# Reading an antibody interface on a Nocardia NTF2 family protein

The surface this antibody covers is built around two loops. One displays a proline and a tyrosine, and the other an aspartate and a glycine, with a lysine and several arginines on the neighbouring strands and helices. It belongs to a nuclear transport factor 2 (NTF2) family protein from Nocardia, and the sequence shown may be just one domain of that protein.

Target sequence: MDQTVTAILGAIEADDWTTFAKLVHPYVHWSESGHITRGRTRVMAMLAGRPHNGDSTPPARAYELRDGQVYRWTS

The binder is an antibody Fv, made of a heavy-chain and a light-chain variable domain.

Starting design: VH: EVQLVQSGAEVKKPGASVKVSCKASGYDFGAYSIHWVRQAPGQGLEWIGGIFPLNGNTIYRRKFQGRVTMTADTSTSTVYMELSSLRSEDTAVYYCARRDNSPFDYWGQGTLVTVSS VL: DVQVTQSPSSLSASVGDRVTITCRSSQSLYYEDDYNLLSWYLHKPGKAPQLLIYEASTRASGVPDRFSGSGSGTDFTLTISSLQPEDFATYYCMQIYLDPRTFGQGTKVEIK

Predicted starting complex, target first:
């Protein structure tokens, strides 16, 4: 699995939003099965509201960087 | 307090290279990209590119592609911009700036690079 | 490339005047129905540029409330409600909607 995807999923699993914010662009376009959440603050709120179990956050199928941070995430 | 402190002025001949440093302090160096912007005499501001020190990812404006290299040294919290094959048109003040969200919120003091034939 | 064009190129004003500078973009800067990706900077000779406004209308920390930004899409305005002696400078807008990031050509505000 891609190193960037692994790092982001690991941050989510650990509730490490400081690390997440380093890896994810403030204006991120986060798409899961066609449902788009825009902006890092909204994405973190959405993800933090999920239970941590085996069915939590799917890995991205694709992502795009801008200024070294994930700007588009598609899973 | 966030600070970006740049290396001193440079005088170069056409065809040479210049390497300008930007030392960051007062914040988590790896959490923000650093960008370079220049201003030639009598001209406006021109974005050159940027680097994300956490992973070394770079972006360069197309006109500088092949002539510019940006690097980061996390042990010294310093970014470098090297511009090669200098021309008289490269005479400018070069600024480093930290990106926070969309804007450049903190800027270095500027480094004058003079290219004289 | 996205072009941003400022108006006027220069102006003369007195302390206390209301000053308005416009920035027009060659395409909309309105990102995903949430943000206008346009910022404003103040620049004095021999000094670093200073961020004033980002996301078109949000004042940066420590910037006096006489500075305000407005506009959406392609047309943006920086207003200085009562010009102070320290406000004589060149002002730049910048777009970050698409790369390359581009600045307006600048508006020089001079003392009358």
């Amino acid at each position: 699995m891609d190193q960037t995807v692994t790092a982001i999923l690991g941050a989510i699993e650990a509730d490490d939003w400081t690390t997440f914010a380093k890896l994810v662009h403030p204006y991120v376009h986060w798409s899961e099965s066609g449902h788009i959440t825009r902006g890092r603050t909204r994405v973190m709120a959405m993800l933090a509201g999920r239970p941590h179990n085996g069915d939590s956050t799917p890995p991205a199928r694709a992502y795009e960087l801008r200024d070294g941070q994930v700007y588009r995430w598609t899973s | 307090e966030v600070q970006l402190v740049q290396s001193g002025a440079e005088v170069k001949k056409p065809g040479a290279s210049v390497k300008v440093s930007c030392k960051a302090s007062g914040y988590d160096f790896g959490a923000y990209s650093i960008h370079w912007v220049r201003q030639a005499p009598g001209q406006g501001l021109e974005w050159i590119g940027g680097i994300f020190p956490l992973n070394g990812n770079t972006i360069y404006r197309r006109k500088f592609q092949g002539r510019v290299t940006m690097t980061a040294d996390t042990s010294t919290s310093t970014v470098y911009m090297e511009l090669s094959s200098l021309r008289s048109e490269d005479t400018a003040v070069y600024y480093c700036a930290r990106r926070d969200n969309s804007p450049f919120d903190y800027w270095g003091q500027g480094t004058l690079v003079t290219v004289s034939s | 490339d996205v072009q941003v064009t400022q108006s006027p190129s220069s102006l003369s004003a007195s302390v206390g005047d209301r000053v308005t500078i416009t920035c027009r973009s060659s395409q909309s800067l309105y990102y995903e129905d949430d943000y206008n990706l346009l910022s404003w900077y103040l620049h004095k000779p021999g000094k670093a540029p200073q961020l004033l406004i980002y996301e078109a209308s949000t004042r940066a920390s420590g910037v006096p409330d006489r500075f305000s930004g407005s506009g959406s899409g392609t047309d943006f305005t920086l207003t200085i409600s009562s010009l102070q002696p320290e406000d004589f400078a060149t002002y730049y807008c910048m777009q970050i909607y698409l790369d390359p990031r581009t600045f307006g050509q600048g508006t020089k505000v001079e003392i009358k």

Residues are numbered sequentially along each chain, not by an antibody convention. Every structure and every change in binding described here is a computer prediction, with no measurement behind it. Each mutant is made from, and compared with, the best design so far, called the reference.

## 1. Light-chain Y35I and I96D

Light-chain Y35, in CDR-L1, rests against target Y27. Light-chain I96, in CDR-L3, hydrogen bonds through its backbone to target R66. What happens when the first becomes isoleucine and the second aspartate?

Result: The pair is expected to help, and this mutant becomes the reference.

Light-chain I35 only grazes target Y27, while light-chain D96 keeps the backbone bond. Light-chain Y31 gains contact with target R38 and G39, including a hydrogen bond to the G39 backbone. Meanwhile, light-chain D34 loses its salt bridge to target R42, and heavy-chain R99 loses its packing against target D67 and its hydrogen bond to target Q69. The benefit may come from placing an acid near target R66 or from a better-seated light-chain Y31, but neither mutation can be credited alone.

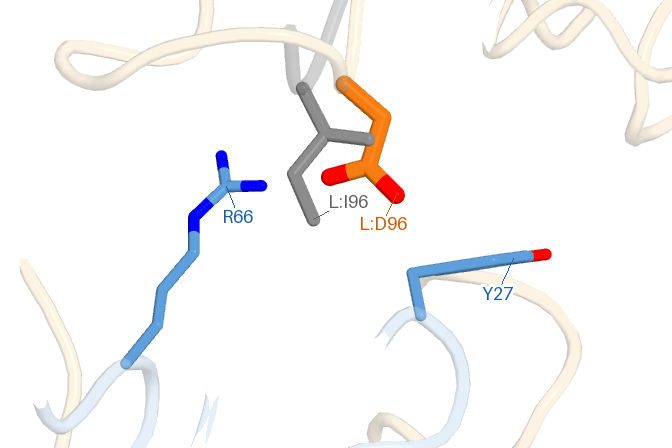
Light-chain I96D is shown with target Y27 and R66, with the old side chain in gray, the new one in orange and the target's residues in blue. Throughout, dashed lines are the polar contacts of just the one model drawn; only those that persist from model to model count as bonds in the text.

## 2. Light-chain Y31H

In the reference, light-chain Y31 of CDR-L1 lies against target Y27, H29, R38 and G39, and hydrogen bonds to the target backbone at Y27, V28 and G39. How does histidine compare?

Result: Histidine is predicted to be harmful, so the reference stands.

It keeps the packing and backbone bond at target Y27 but none of the other contacts. The smaller, more polar ring probably cannot span the patch that tyrosine covers.

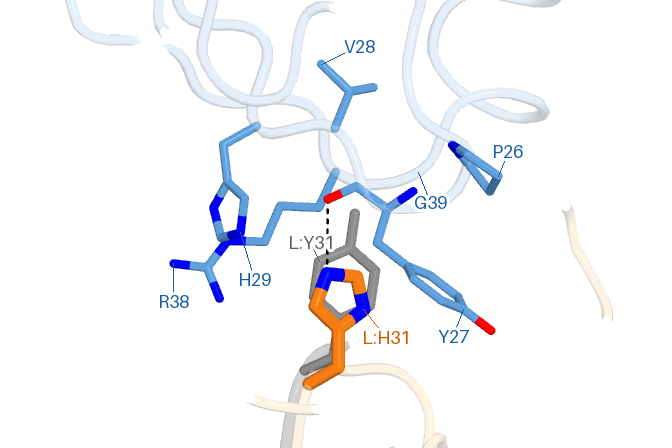
Light-chain Y31H is shown with target Y27, V28, H29, R38 and G39.

## 3. Heavy-chain R99S and light-chain Y31G

Heavy-chain R99, in CDR-H3, forms a salt bridge with target D67, and light-chain Y31 reaches from target Y27 across to G39. What follows from putting serine and glycine in their respective places?

Result: This combination is expected to hurt badly and is not kept.

The mutant has no reliable predicted placement on the target, so its contacts cannot be read. Removing both a charge pair and a broad ring is a plausible cause, though this mutant cannot separate their effects.

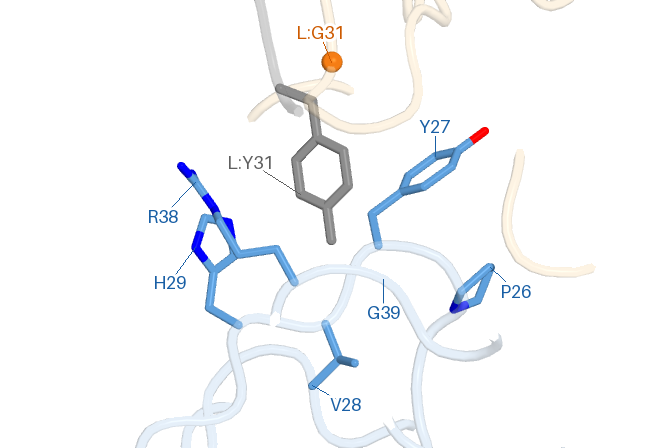
Light-chain Y31G is shown beside target Y27, V28, H29, R38 and G39.

## 4. Light-chain D99S and R101A

In CDR-L3, light-chain D99 forms a salt bridge with target R66, and light-chain R101 forms one with target D67. Each also lies near the other's partner, which shares its charge. What is the net effect of making both neutral?

Result: The mutations are predicted to be very harmful, and the reference is unchanged.

No trustworthy model of the complex emerges. A reasonable inference is that the attractions in this cluster outweigh the repulsions, although the loss of side-chain bulk could also matter.

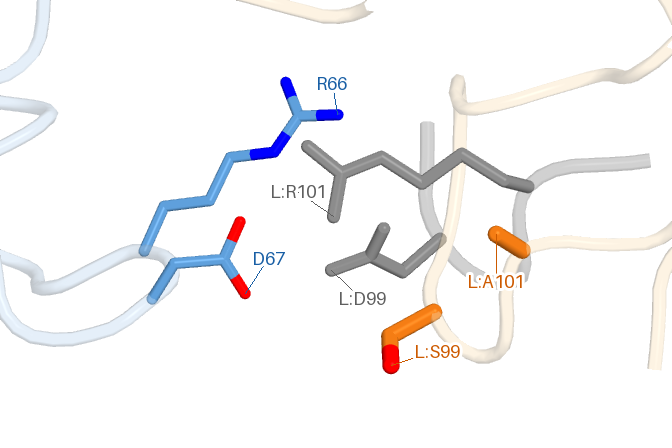
Light-chain D99S and R101A are shown with target R66 and D67.

## 5. Light-chain Y31F and E32G

Light-chain Y31 offers the target both a ring and a hydroxyl. Its neighbour, light-chain E32, leans on target R38 and forms salt bridges with target R38 and R42. What if the tyrosine becomes phenylalanine and the glutamate glycine?

Result: Together they are predicted to be harmless, but with no clear gain the reference stays.

Light-chain F31 still covers target Y27, H29, R38 and G39, without the hydrogen bonds, and light-chain G32 makes no lasting contact. Light-chain D33 now touches target R42, while light-chain Y97 loses a backbone bond to target R66. This suggests that the ring matters more than its hydroxyl, though one mutation could be offsetting the other.

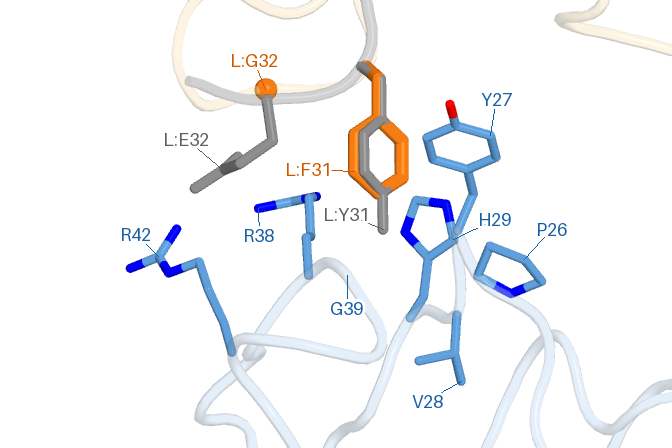
Light-chain Y31F and E32G are shown with target Y27, H29, R38, G39 and R42.

## 6. Heavy-chain N55Q and light-chain E55L

Heavy-chain N55, in CDR-H2, hydrogen bonds to the backbone of target G68. Light-chain E55, in CDR-L2, touches target Y27 and hydrogen bonds to it. How do glutamine and leucine fare in these places?

Result: They are expected to hurt severely, and neither is carried forward.

The prediction does not settle on a dependable complex. Leucine cannot form the side-chain hydrogen bond to target Y27, and glutamine may be too long for the bond to target G68. Either or both could be responsible.

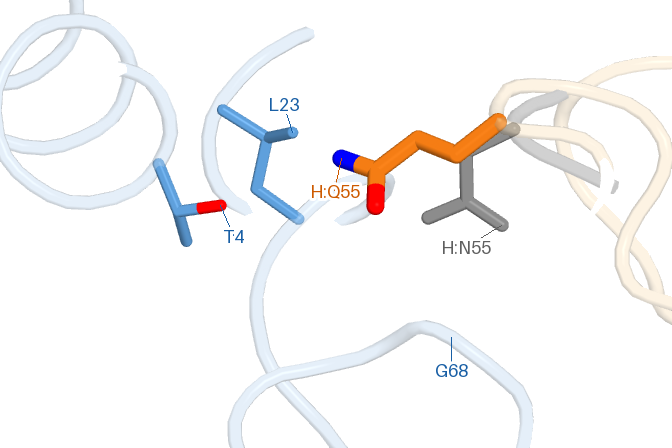
Heavy-chain N55Q is shown with target T4, L23 and G68.

## 7. Heavy-chain R99E

Heavy-chain R99 pairs with target D67 in the reference. What does glutamate do here when nothing else changes?

Result: Reversing the charge is predicted to be highly harmful, so arginine stays.

The bound arrangement is too uncertain to describe. Most likely the position needs its salt bridge, which the earlier serine also could not make, and an acid facing target D67 may add repulsion.

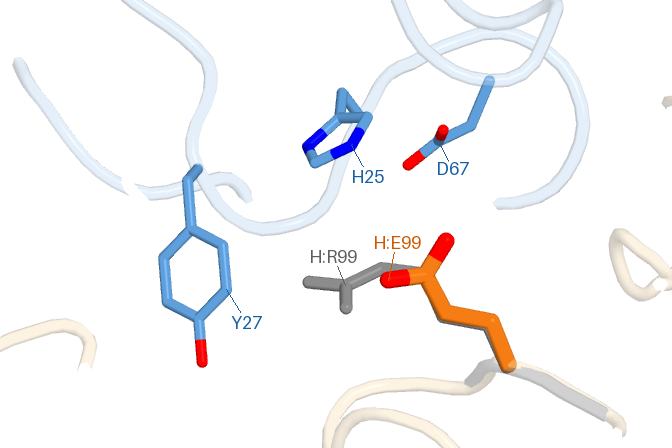
Heavy-chain R99E, laid onto the earlier design's pose, is shown with target H25, Y27 and D67.

## 8. Light-chain L98D

Light-chain L98, in CDR-L3, makes only glancing contact with target R66. What comes of an aspartate near that arginine?

Result: The mutation is predicted to be harmless, leaving things about level, and it is not adopted.

The aspartate also only brushes target R66 and forms no salt bridge. An opposite charge apparently gains little unless it is positioned to meet its partner.

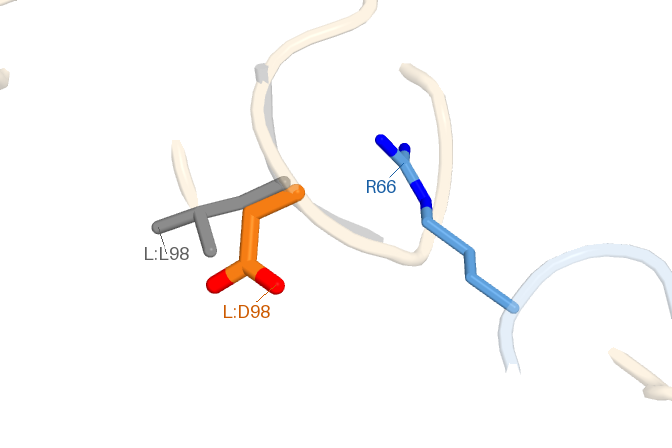
Light-chain L98D is shown with target R66.

## 9. Light-chain Y31L

The ring of light-chain Y31 sits against target Y27, H29, R38 and G39. How does leucine, a branched hydrophobic side chain, do in its place?

Result: Leucine is expected to hurt greatly, and the reference keeps tyrosine.

It touches target Y27 and R38 but misses H29 and G39, and the hydrogen bonds are gone. Light-chain E32 also loses its salt bridge to target R38, and light-chain Y97 its backbone bond to target R66. Set beside the phenylalanine mutant, this suggests that the site needs a broad, flat shape as well as hydrophobicity.

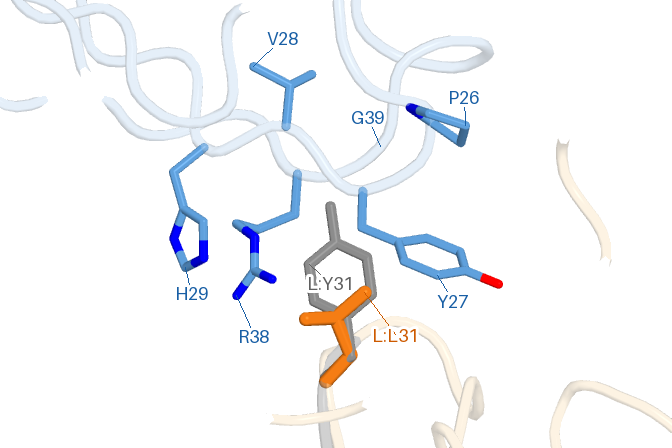
Light-chain Y31L is shown with target Y27, H29, R38 and G39.

## 10. Light-chain L98I and R101Y

Light-chain L98 scarcely reaches target R66. Light-chain R101 sits close to that same positive residue while forming a salt bridge with target D67. What happens with isoleucine at the first position and tyrosine at the second?

Result: This mutant is predicted to be very harmful and is set aside.

It cannot be placed on the target with confidence. Suspicion falls on light-chain R101Y, because position 98 tolerates aspartate and the earlier mutant lacking this arginine also fares poorly. Neither mutant changes the arginine alone, however.

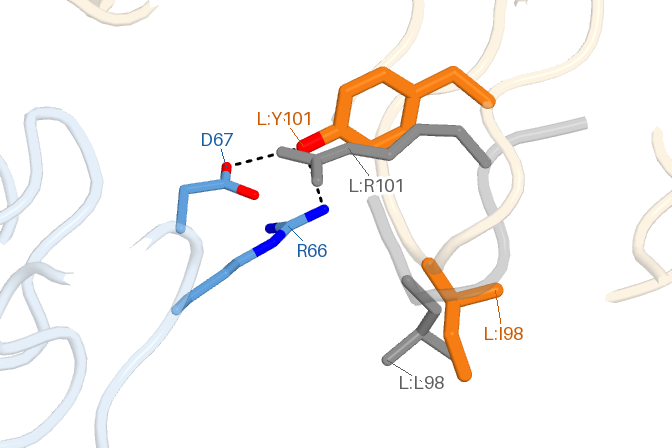
Light-chain R101Y and L98I are shown with target R66 and D67.

## 11. Light-chain Y31N

Besides its packing, light-chain Y31 hydrogen bonds to the target backbone at Y27, V28 and G39. What does the polar amide of asparagine make of this site?

Result: Asparagine is expected to hurt a great deal, so the reference holds.

It hardly meets target Y27. Light-chain D33 and I35 pick up contacts with target R38 and Y27, respectively. However, light-chain E32 loses its salt bridge to target R42, and target Y27 loses its packing with light-chain E55 and its bond to the backbone of heavy-chain N101. The amide is probably too short to reach tyrosine's partners.

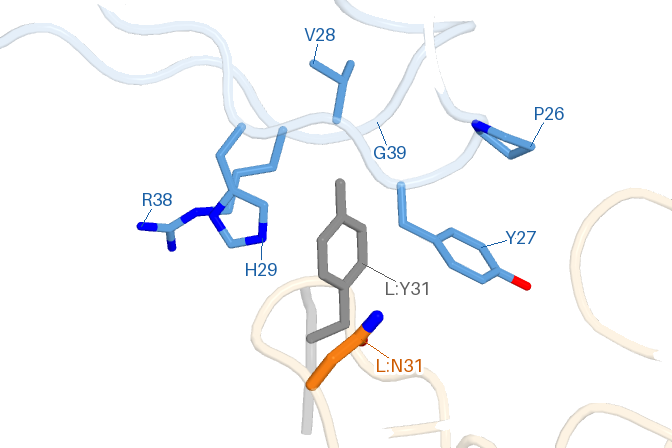
Light-chain Y31N is shown with target Y27, V28, H29, R38 and G39.

## 12. Light-chain Y31G

Light-chain Y31 links the target's Y27 loop with target R38 and G39. What does glycine do here when heavy-chain R99 is left in place?

Result: On its own, the mutation is predicted to be severely harmful, and it is dropped.

Glycine makes only faint contact with target R38. Light-chain E32 loses its hold on target R38 and R42, although heavy-chain R99 gains contact with target Y27. The ring may therefore both cover the target and position the adjoining part of CDR-L1. Its loss could be enough to explain mutant 3, which leaves the separate cost of heavy-chain R99S unknown.

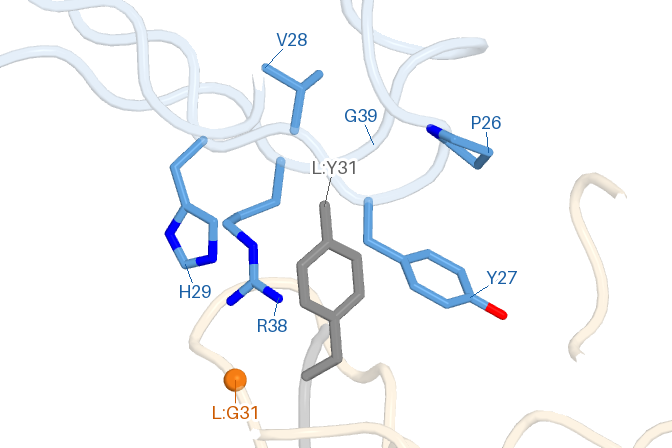
Light-chain Y31G is shown with target P26, Y27, H29, R38 and G39.

## 13. Heavy-chain N101L

Heavy-chain N101, in CDR-H3, hydrogen bonds to target R40 and, through its backbone, to target Y27. What is the effect of leucine here?

Result: Leucine is predicted to be helpful. It joins light-chain Y35I and I96D in the new reference.

The hydrogen bonds give way to packing against target P26 and Y27. Those rings offer a nonpolar surface that plausibly suits leucine, whereas hydrogen bonds can yield little when water could supply them just as well.

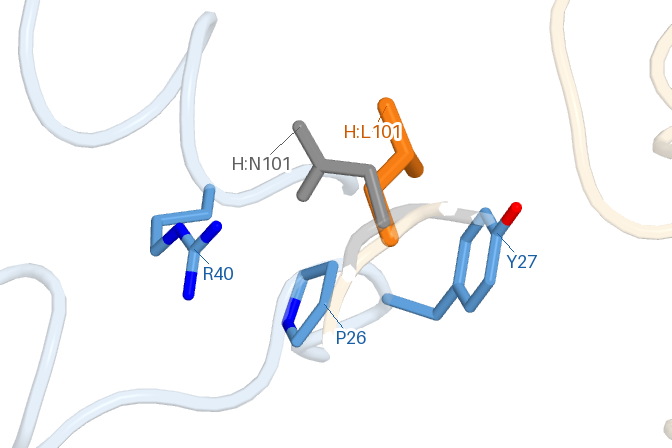
Heavy-chain N101L is shown with target P26, Y27 and R40.

## 14. Heavy-chain G30T and light-chain E32G

Heavy-chain G30, in CDR-H1, is only just in contact with target K22. Light-chain E32 lies against target R38 and pairs with the charges of target R38 and R42. What if the glycine becomes threonine and the glutamate becomes glycine?

Result: The two mutations are expected to help, and both enter the reference.

Heavy-chain T30 hydrogen bonds to target K22, which now also meets heavy-chain F52, and heavy-chain D100 gains contact with target P26. Light-chain G32 just skims target R38, but light-chain D33 takes up a salt bridge with it. The gain may come from a closer fit around target K22 while a neighbouring acid covers for the glutamate. Neither mutation is tested alone, so the credit remains shared.

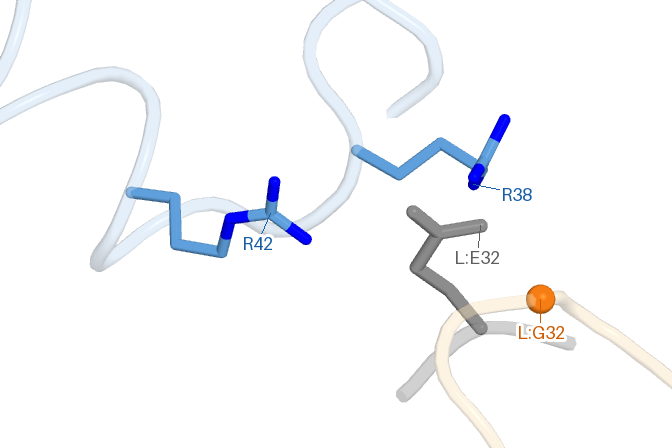
Light-chain E32G is shown with target R38 and R42.

## 15. Heavy-chain D28T and S33F

In CDR-H1, heavy-chain D28 forms a salt bridge with target K22, and heavy-chain S33 lightly touches target D67. How does the interface respond to threonine and phenylalanine?

Result: The pair is predicted to be strongly harmful, and the reference is retained.

No credible bound structure is available to show why. Threonine gives up the charge facing target K22, and phenylalanine may crowd the target's D67 loop, but their contributions cannot be told apart.

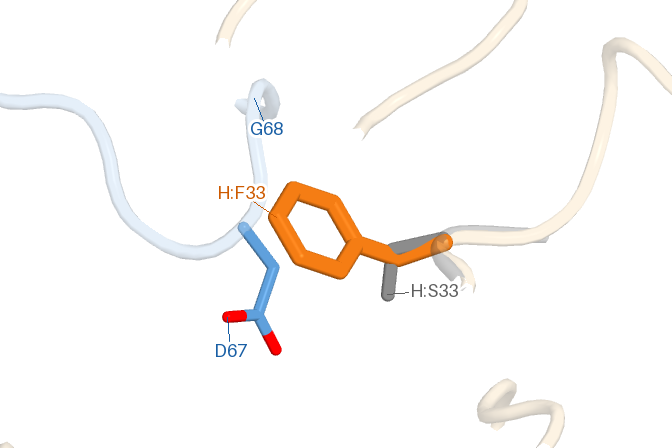
Heavy-chain S33F is shown with target D67 and G68.

## The best design of the series

Mutant 14 ranks highest, with predicted binding far better than that of the start. It carries heavy-chain G30T and N101L, together with light-chain E32G, Y35I and I96D.

Final design: VH: EVQLVQSGAEVKKPGASVKVSCKASGYDFTAYSIHWVRQAPGQGLEWIGGIFPLNGNTIYRRKFQGRVTMTADTSTSTVYMELSSLRSEDTAVYYCARRDLSPFDYWGQGTLVTVSS VL: DVQVTQSPSSLSASVGDRVTITCRSSQSLYYGDDINLLSWYLHKPGKAPQLLIYEASTRASGVPDRFSGSGSGTDFTLTISSLQPEDFATYYCMQDYLDPRTFGQGTKVEIK

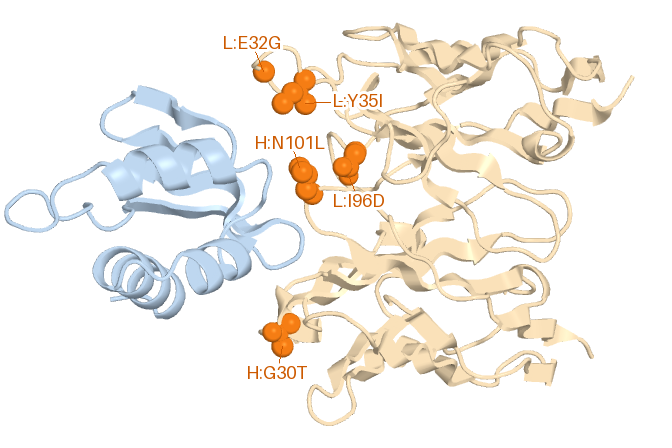
The whole final complex is shown with the target in pale blue, the binder in pale orange and the side chains that differ from the start as orange spheres.

## What this target wants from a binder

Around target P26 and Y27, the predictions favor close packing. Light-chain position 31 needs a broad aromatic ring reaching across to target H29 and R38. Tyrosine serves, and phenylalanine is tolerated alongside light-chain E32G, but histidine is best avoided, and leucine, asparagine and glycine even more so. Heavy-chain position 101 does better with leucine than with asparagine.

At target R66 and D67, the predictions favor matched charges: arginine at heavy-chain 99 and, on the evidence of paired mutations, aspartate at light-chain 99 and arginine at light-chain 101. An acid at heavy-chain 99 is strongly disfavored, while one at light-chain 98 makes little difference. The hydrogen bonds from heavy-chain N55 to target G68 and from light-chain E55 to target Y27 also look worth preserving, though they are tested only together.

At the edges, the favored design meets target K22 with an acid at heavy-chain 28 and a hydroxyl at heavy-chain 30, and meets target R38 and R42 with light-chain D33. The predictions argue against giving up heavy-chain D28 while adding bulk at heavy-chain 33. They allow light-chain E32 to go, apparently because a neighbouring acid can take over its partners.